Researcher: The target is a PPM-type phosphatase domain-containing protein from Luteitalea.

Target sequence: MQPPPFPADIRDVKVECYGASRPRDGGTVNEDAYWIWRPSSIVAALCDGAGAAQHCAAHVLRLFARQIEGGLLQVQSFPAWAHWVRSTDGALAGGSETTFVGIAVVGDRVLGAYTGDSRAYLVNETGCRILSEQPGRRIGSGEAEASPIHEPLDPHDTLLLMSDGAWTPLPLTIVHRTVMAARMQDFADLPSMLIDVAGKHGRADDMTVVALRRR

Starting minibinder sequence: MKKKKKKAPYIDENGKKRIALIDKEDFPLFIILMVALLEKEGDNSLILSEKNFKKVLKLLEEEKKKEKQ

Predicted structure:
Amino acid sequence: MQPPPFPADIRDVKVECYGASRPRDGGTVNEDAYWIWRPSSIVAALCDGAGAAQHCAAHVLRLFARQIEGGLLQVQSFPAWAHWVRSTDGALAGGSETTFVGIAVVGDRVLGAYTGDSRAYLVNETGCRILSEQPGRRIGSGEAEASPIHEPLDPHDTLLLMSDGAWTPLPLTIVHRTVMAARMQDFADLPSMLIDVAGKHGRADDMTVVALRRR
Amino acid sequence: MKKKKKKAPYIDENGKKRIALIDKEDFPLFIILMVALLEKEGDNSLILSEKNFKKVLKLLEEEKKKEKQ
């Protein structure tokens, strides 16, 4: 008997999800990657590759995408996320490394996991807060340990995923105000607006933003 | 080259919400300067007063002149 990939949902939840990624100034290789599950946009993830090894971020996201597309990861179960992170870390240990932050919208909630210093934010009119305050070790280190994301996701809430190149130059007040300003614009522009603000004085590192909004 | 605009709301002296258009290339600096001004004044408003909107535009033009030097 195969479990369903997602639980039955008694209410429609509509989301939009967009991403943008830009390499550091003077760089030709972007070590960040992101993925958005296209049928519904209810799953997204971001990886920030570390060290000299190229493509680790993209590789881990391909593995993650196979889990989601194959219905193999029970996204409502944090132990399932933690197991997948640990297994993937073990399979890659001693080679390249990457952060991971991934989320799924399930009913009125966002659920997921993170390890490493990429971030998730929840933003609305009342505030902007970091959901990923306890970073673990990167996937590929042999010591990755996932921490959970689980939060209510109210209508018009915005969830952001960011690599450290994007969030390091962005104080929370600037993130908050940029997201609020984006409500006057096309939501698809928000990731590139955040990167433009973060990079006003140059891009010292690869910058990646994924933005998801509940309608 | 097409010049795209971004919308910036403010509250005029009569309490009416107004929409200004800011060049897309100026919008990152506009946001940075707006946050700096509001923090200096201890102002938590999400929409600028007309007075503060004009201050941010003045700061924006001053910073743009410096960047062209």

Modeller: Every structure and binding effect discussed here is computed, not measured.

Researcher: Does V35I make the binder less effective at binding the target?

Modeller: Yes, far less effective, in the prediction. V35, on the binder's first helix, rests against target I174 and R177. Isoleucine adds only one carbon, yet the mutant cannot be placed reliably on the target, which suggests there is little spare room here. The starting design remains the baseline.

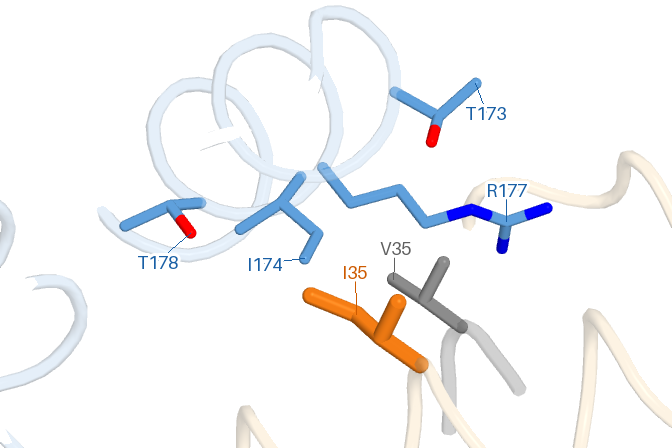
V35I beside target T173, I174, R177 and T178, with the old side chain gray, the new one orange and target residues blue. Dashes in these pictures mark polar contacts in a single prediction; the description keeps to bonds found in a majority of the models.

Researcher: How does binding shift, if at all, with I32Y?

Modeller: It is predicted to shift downward. I32, also on the first helix, touches target V197 and K200. Tyrosine keeps both, reaches target I174 and hydrogen-bonds to the backbone of target P169, while binder K17 meets target M184. But binder L29 and E67 lose target K200, and binder K6 leaves target Q185. Accommodating the ring may cost more than its new contacts return.

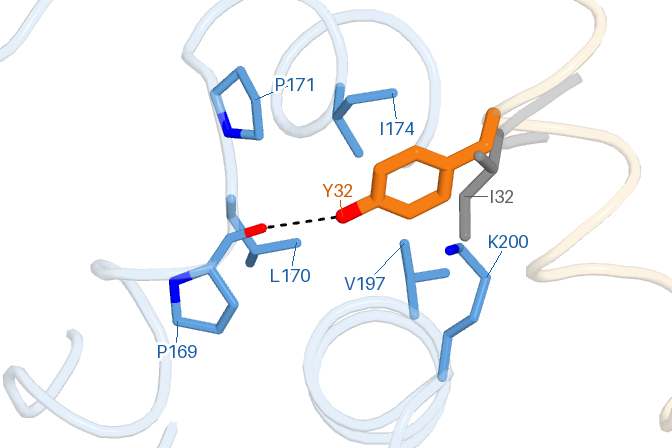
I32Y among target P169, L170, P171, I174, V197 and K200.

Researcher: Briefly: E39Y and binding?

Modeller: It severely impairs predicted binding. E39, on the binder's first helix, hydrogen-bonds to target T173. With tyrosine, no dependable bound arrangement emerges. A bulky neutral ring is probably a poor substitute for the carboxylate that accepts this bond.

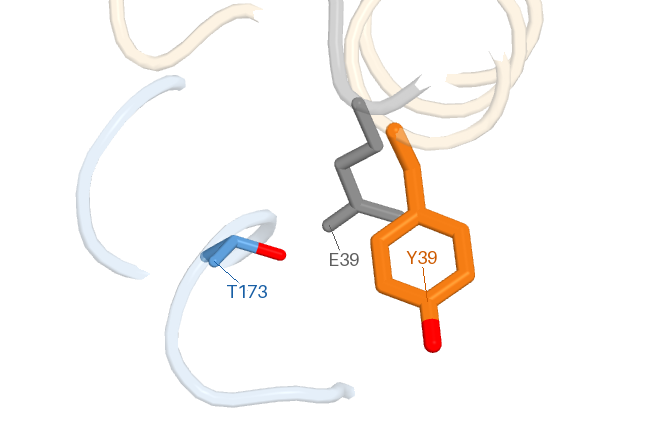
E39Y next to target T173.

Researcher: I32Q: keep or toss, binding-wise?

Modeller: Toss; modelled binding worsens sharply. Isoleucine offers a nonpolar surface to target V197 and K200, whereas glutamine leaves the binder's placement uncertain. A polar amide likely suits neither the valine nor the hydrocarbon stem of the lysine.

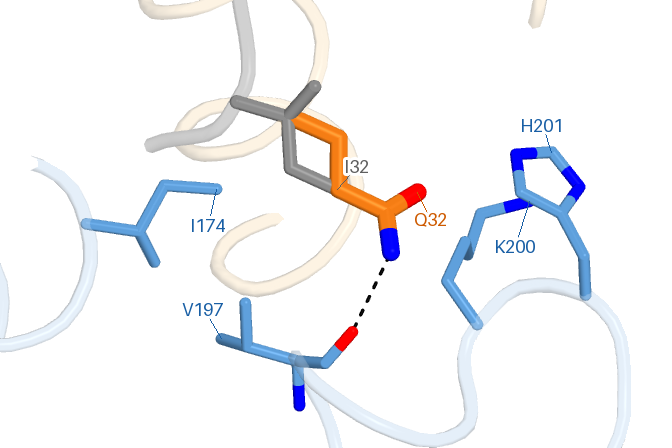
I32Q with target I174, V197, K200 and H201.

Researcher: Tell me what E39D does to affinity for the target.

Modeller: It lowers predicted affinity a great deal. Aspartate retains the charge but is one carbon shorter, and the hydrogen bond to target T173 gives way to a marginal contact. Taken with E39Y, this suggests the position needs both glutamate's reach and its carboxylate.

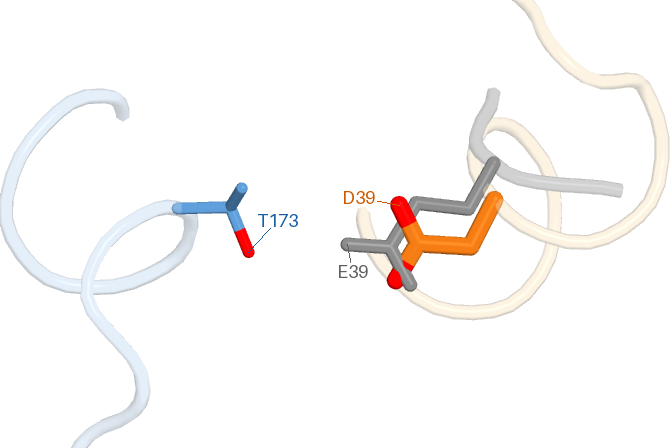
E39D next to target T173.

Researcher: Does K6E weaken the binder's hold on the target?

Modeller: Yes, the computed hold is much weaker. K6, on the binder's first strand, lies against target Q185 and forms a salt bridge with target D189. The mutant has no convincing docked position, plausibly because glutamate turns that attraction into repulsion.

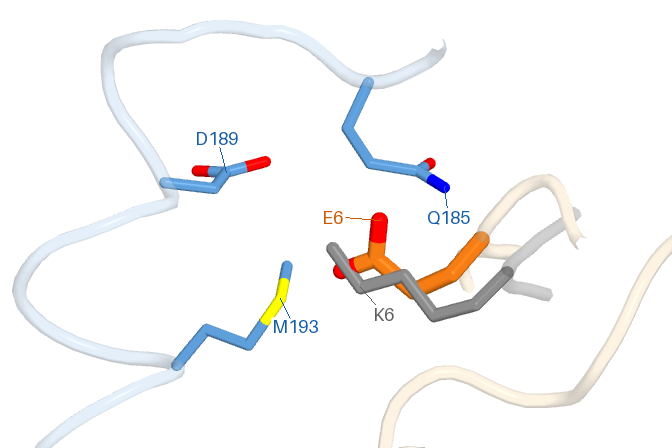
K6E with target Q185, D189 and M193.

Researcher: Can you tell me whether binding shifts with L29F?

Modeller: It shifts downward in the prediction. Leucine and phenylalanine both contact target K200 from the first helix. Elsewhere, a backbone hydrogen bond to target R177 passes from binder L46 to binder D43. These contacts do not clearly explain the decline.

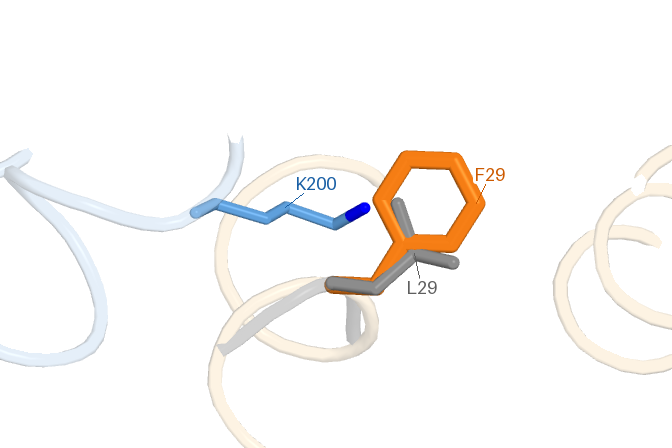
L29F beside target K200.

Researcher: In short: F27N and binding?

Modeller: It greatly impairs modelled binding. F27, on the binder's first helix, sets its ring against target A181 and M193. With asparagine, the complex is no longer predicted with confidence. A small polar side chain presumably cannot cover that hydrophobic patch.

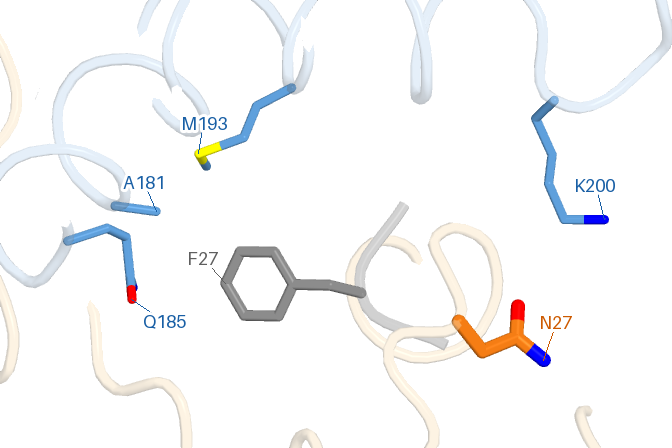
F27N laid onto the baseline's pose, with target A181, Q185, M193 and K200.

Researcher: Keep or toss I32H?

Modeller: Toss; predicted binding is far worse. Histidine retains target V197 and K200, adds I174 and hydrogen-bonds to the V197 backbone. Binder I31 also reaches V197. However, binder F27 loses target A181, and the salt bridge from binder E67 to target K200 disappears. Tyrosine, glutamine and histidine all fall short here, so I infer a preference for a compact, wholly nonpolar side chain.

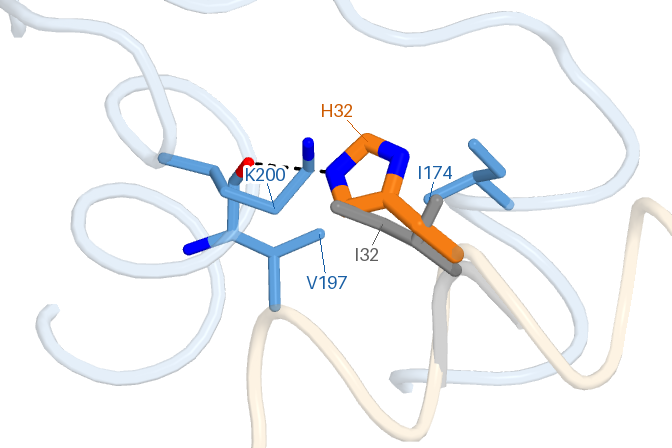
I32H with target I174, V197 and K200.

Researcher: What does N44W do to affinity?

Modeller: It lowers expected affinity steeply. N44 sits in a binder loop and only grazes target R177, yet tryptophan leaves no trustworthy binding pose. So faint a contact explains little; the loop may need asparagine's backbone preferences, or lack space for a large ring.

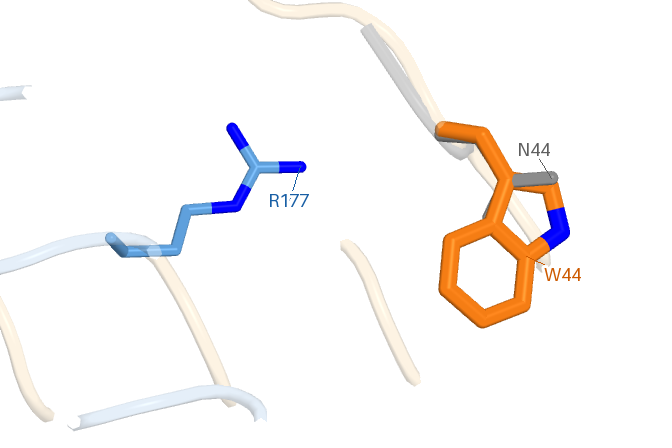
N44W laid onto the baseline's pose, near target R177.

Researcher: Does K7S leave the binder less able to bind?

Modeller: Yes, much less able, as modelled. K7, on the binder's first strand, leans on target M184 and has a backbone hydrogen bond with target Q185. The serine mutant has no well-defined place on the target. Backbone bonding is possible with serine too, so the likelier loss is lysine's long hydrocarbon stem against the methionine.

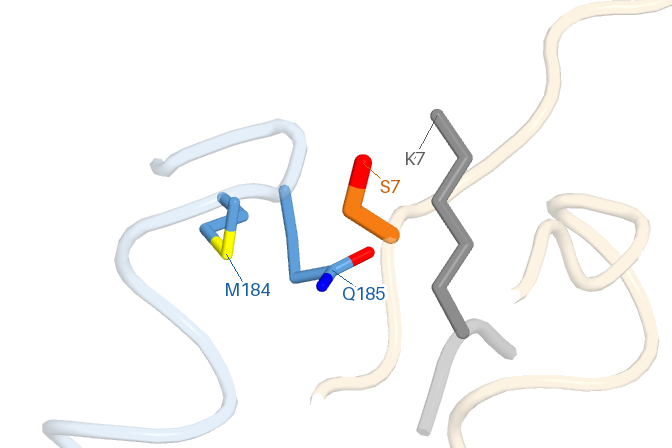
K7S beside target M184 and Q185.

Researcher: Which way does binding move, if at all, with L46W?

Modeller: Far downward, by the prediction. L46, in a binder loop, has a backbone hydrogen bond with target R177. Tryptophan instead lies against target H176, R177 and M180, and the binder repositions. Binder F27, I31 and I32 gain target Q185, M193 and D196, respectively, but binder K6 loses Q185 and K7 loses both M184 and Q185. The added packing apparently cannot make up for loosening the first strand.

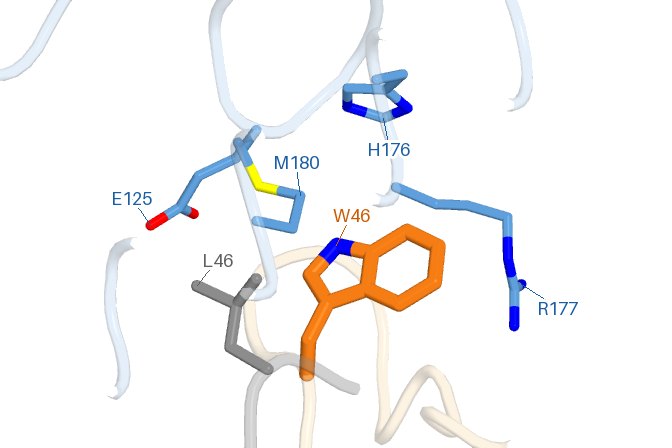
L46W with target E125, H176, R177 and M180, the old binder laid onto the new pose.

Researcher: Briefly: E67D and binding?

Modeller: It impairs computed binding. E67, on the binder's second helix, forms a salt bridge with target K200, which aspartate scarcely reaches. As at position 39, the same charge on a shorter side chain seems insufficient. The baseline is still the starting design.

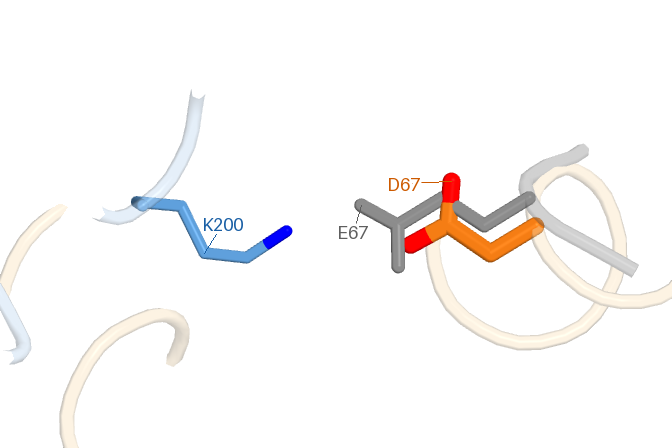
E67D near target K200.

Researcher: F30Y: keep or toss, for binding?

Modeller: Keep; predicted binding improves greatly. Position 30 is on the binder's first helix, and neither phenylalanine nor tyrosine makes a consistent contact with the target, so the contacts do not explain the gain. The added hydroxyl might help the binder's own fold, but that is conjecture. The F30Y mutant becomes the baseline.

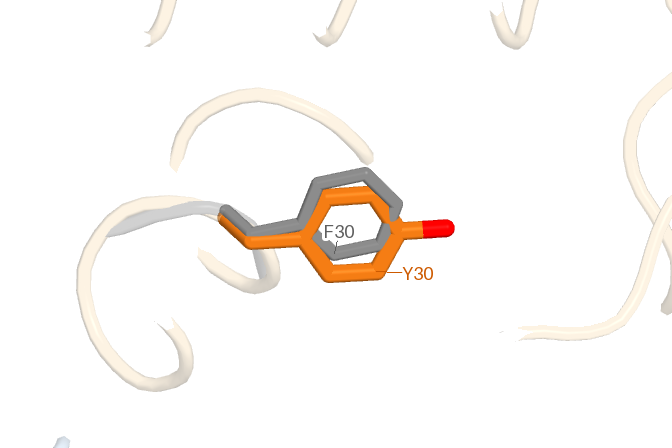
F30Y, with no target residue close enough to be drawn.

Researcher: Tell me what K6Y does to affinity on that baseline.

Modeller: It raises predicted affinity. Tyrosine gives up lysine's salt bridge with target D189 but keeps target Q185 and spreads across target D189 and M193. Binder K4 now supplies a salt bridge to D189, while binder L46 loses a contact with target M180. The ring likely adds useful packing while K4 satisfies the charge, whereas glutamate at position 6 sets acid against acid. K6Y joins F30Y in the baseline.

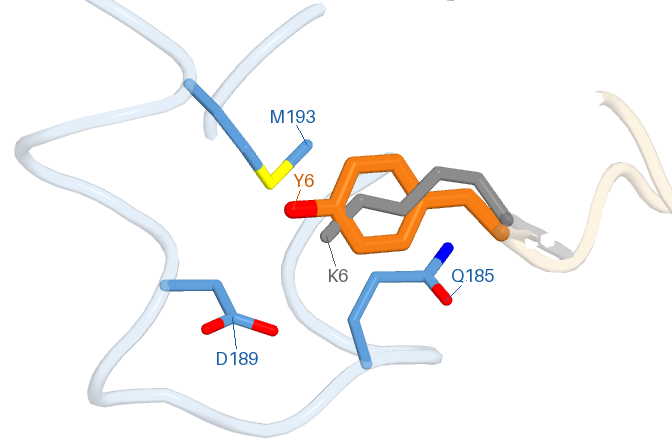
K6Y with target Q185, D189 and M193.

Researcher: Does L46W, added to K6Y/F30Y, make the binder less effective?

Modeller: Yes, it is predicted to bind less well. In this baseline, binder L46 rests on target E125, and tryptophan trades that for target R177 and M180. The penalty is smaller than on the starting design, but both results suggest that a large ring suits this loop less well than leucine.

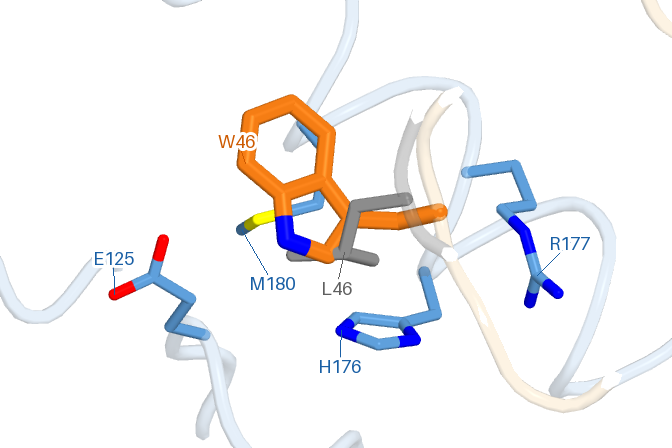
L46W with target E125, H176, R177 and M180.

Researcher: How does binding shift, if at all, with F27I?

Modeller: Modelled binding shifts downward. Phenylalanine covers target A181 and M193, while isoleucine merely brushes M193. Binder I31 gains target T178, but binder Y6 loses target D189. Alongside F27N, this suggests that being hydrophobic is not enough, and that the ring's size and shape matter.

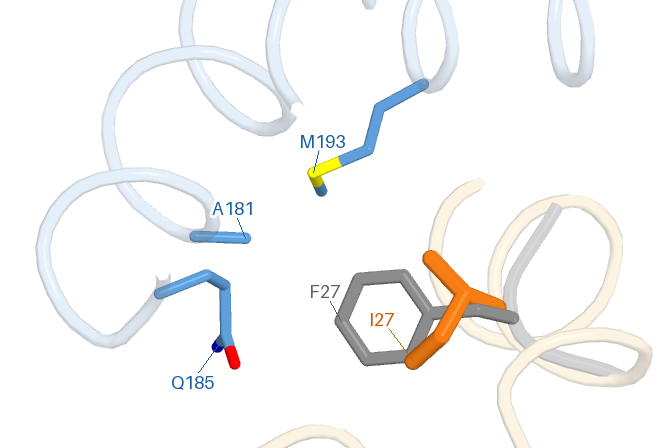
F27I with target A181, Q185 and M193.

Researcher: Which design comes out best overall?

Modeller: K6Y/F30Y, which has a confidently modelled interface and is predicted to bind far better than the starting design.

Final sequence: MKKKKYKAPYIDENGKKRIALIDKEDFPLYIILMVALLEKEGDNSLILSEKNFKKVLKLLEEEKKKEKQ

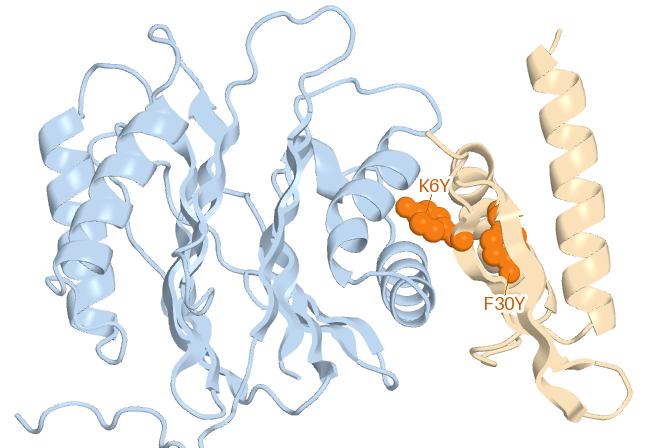
The whole final complex, with the target pale blue, the binder pale orange and the K6Y/F30Y side chains as orange spheres.

Researcher: What does this target want from a binder?

Modeller: The predictions favor a closely fitted hydrophobic face on the binder's first helix. That means an aromatic ring at 27 for target A181 and M193, isoleucine at 32 for target V197 and K200, and a small valine at 35 for target I174 and R177. Leucine is preferred to phenylalanine at 29. Binder P28 and M34 also belong to this face, though no mutant tests them.

On the first strand, they favor a long side chain at 7 against target M184, which binder P9 and I19 also touch, and tyrosine at 6 across target Q185, D189 and M193, with binder K4 pairing with D189. The polar contacts favor glutamate's full length, at 39 for target T173 and at 67 for target K200. In the loop where binder S45 has a backbone hydrogen bond with target R177, N44 and L46 both fare better than tryptophan. Tyrosine at 30 is strongly favored, so positions without a steady target contact deserve attention too.

The predictions argue against an acid facing target D189, shortened glutamates, polar groups at 27 or 32, and extra bulk at 29, 35, 39, 44 or 46. New contacts alone are a poor guide, since several mutants gain them, lose existing ones and come out worse.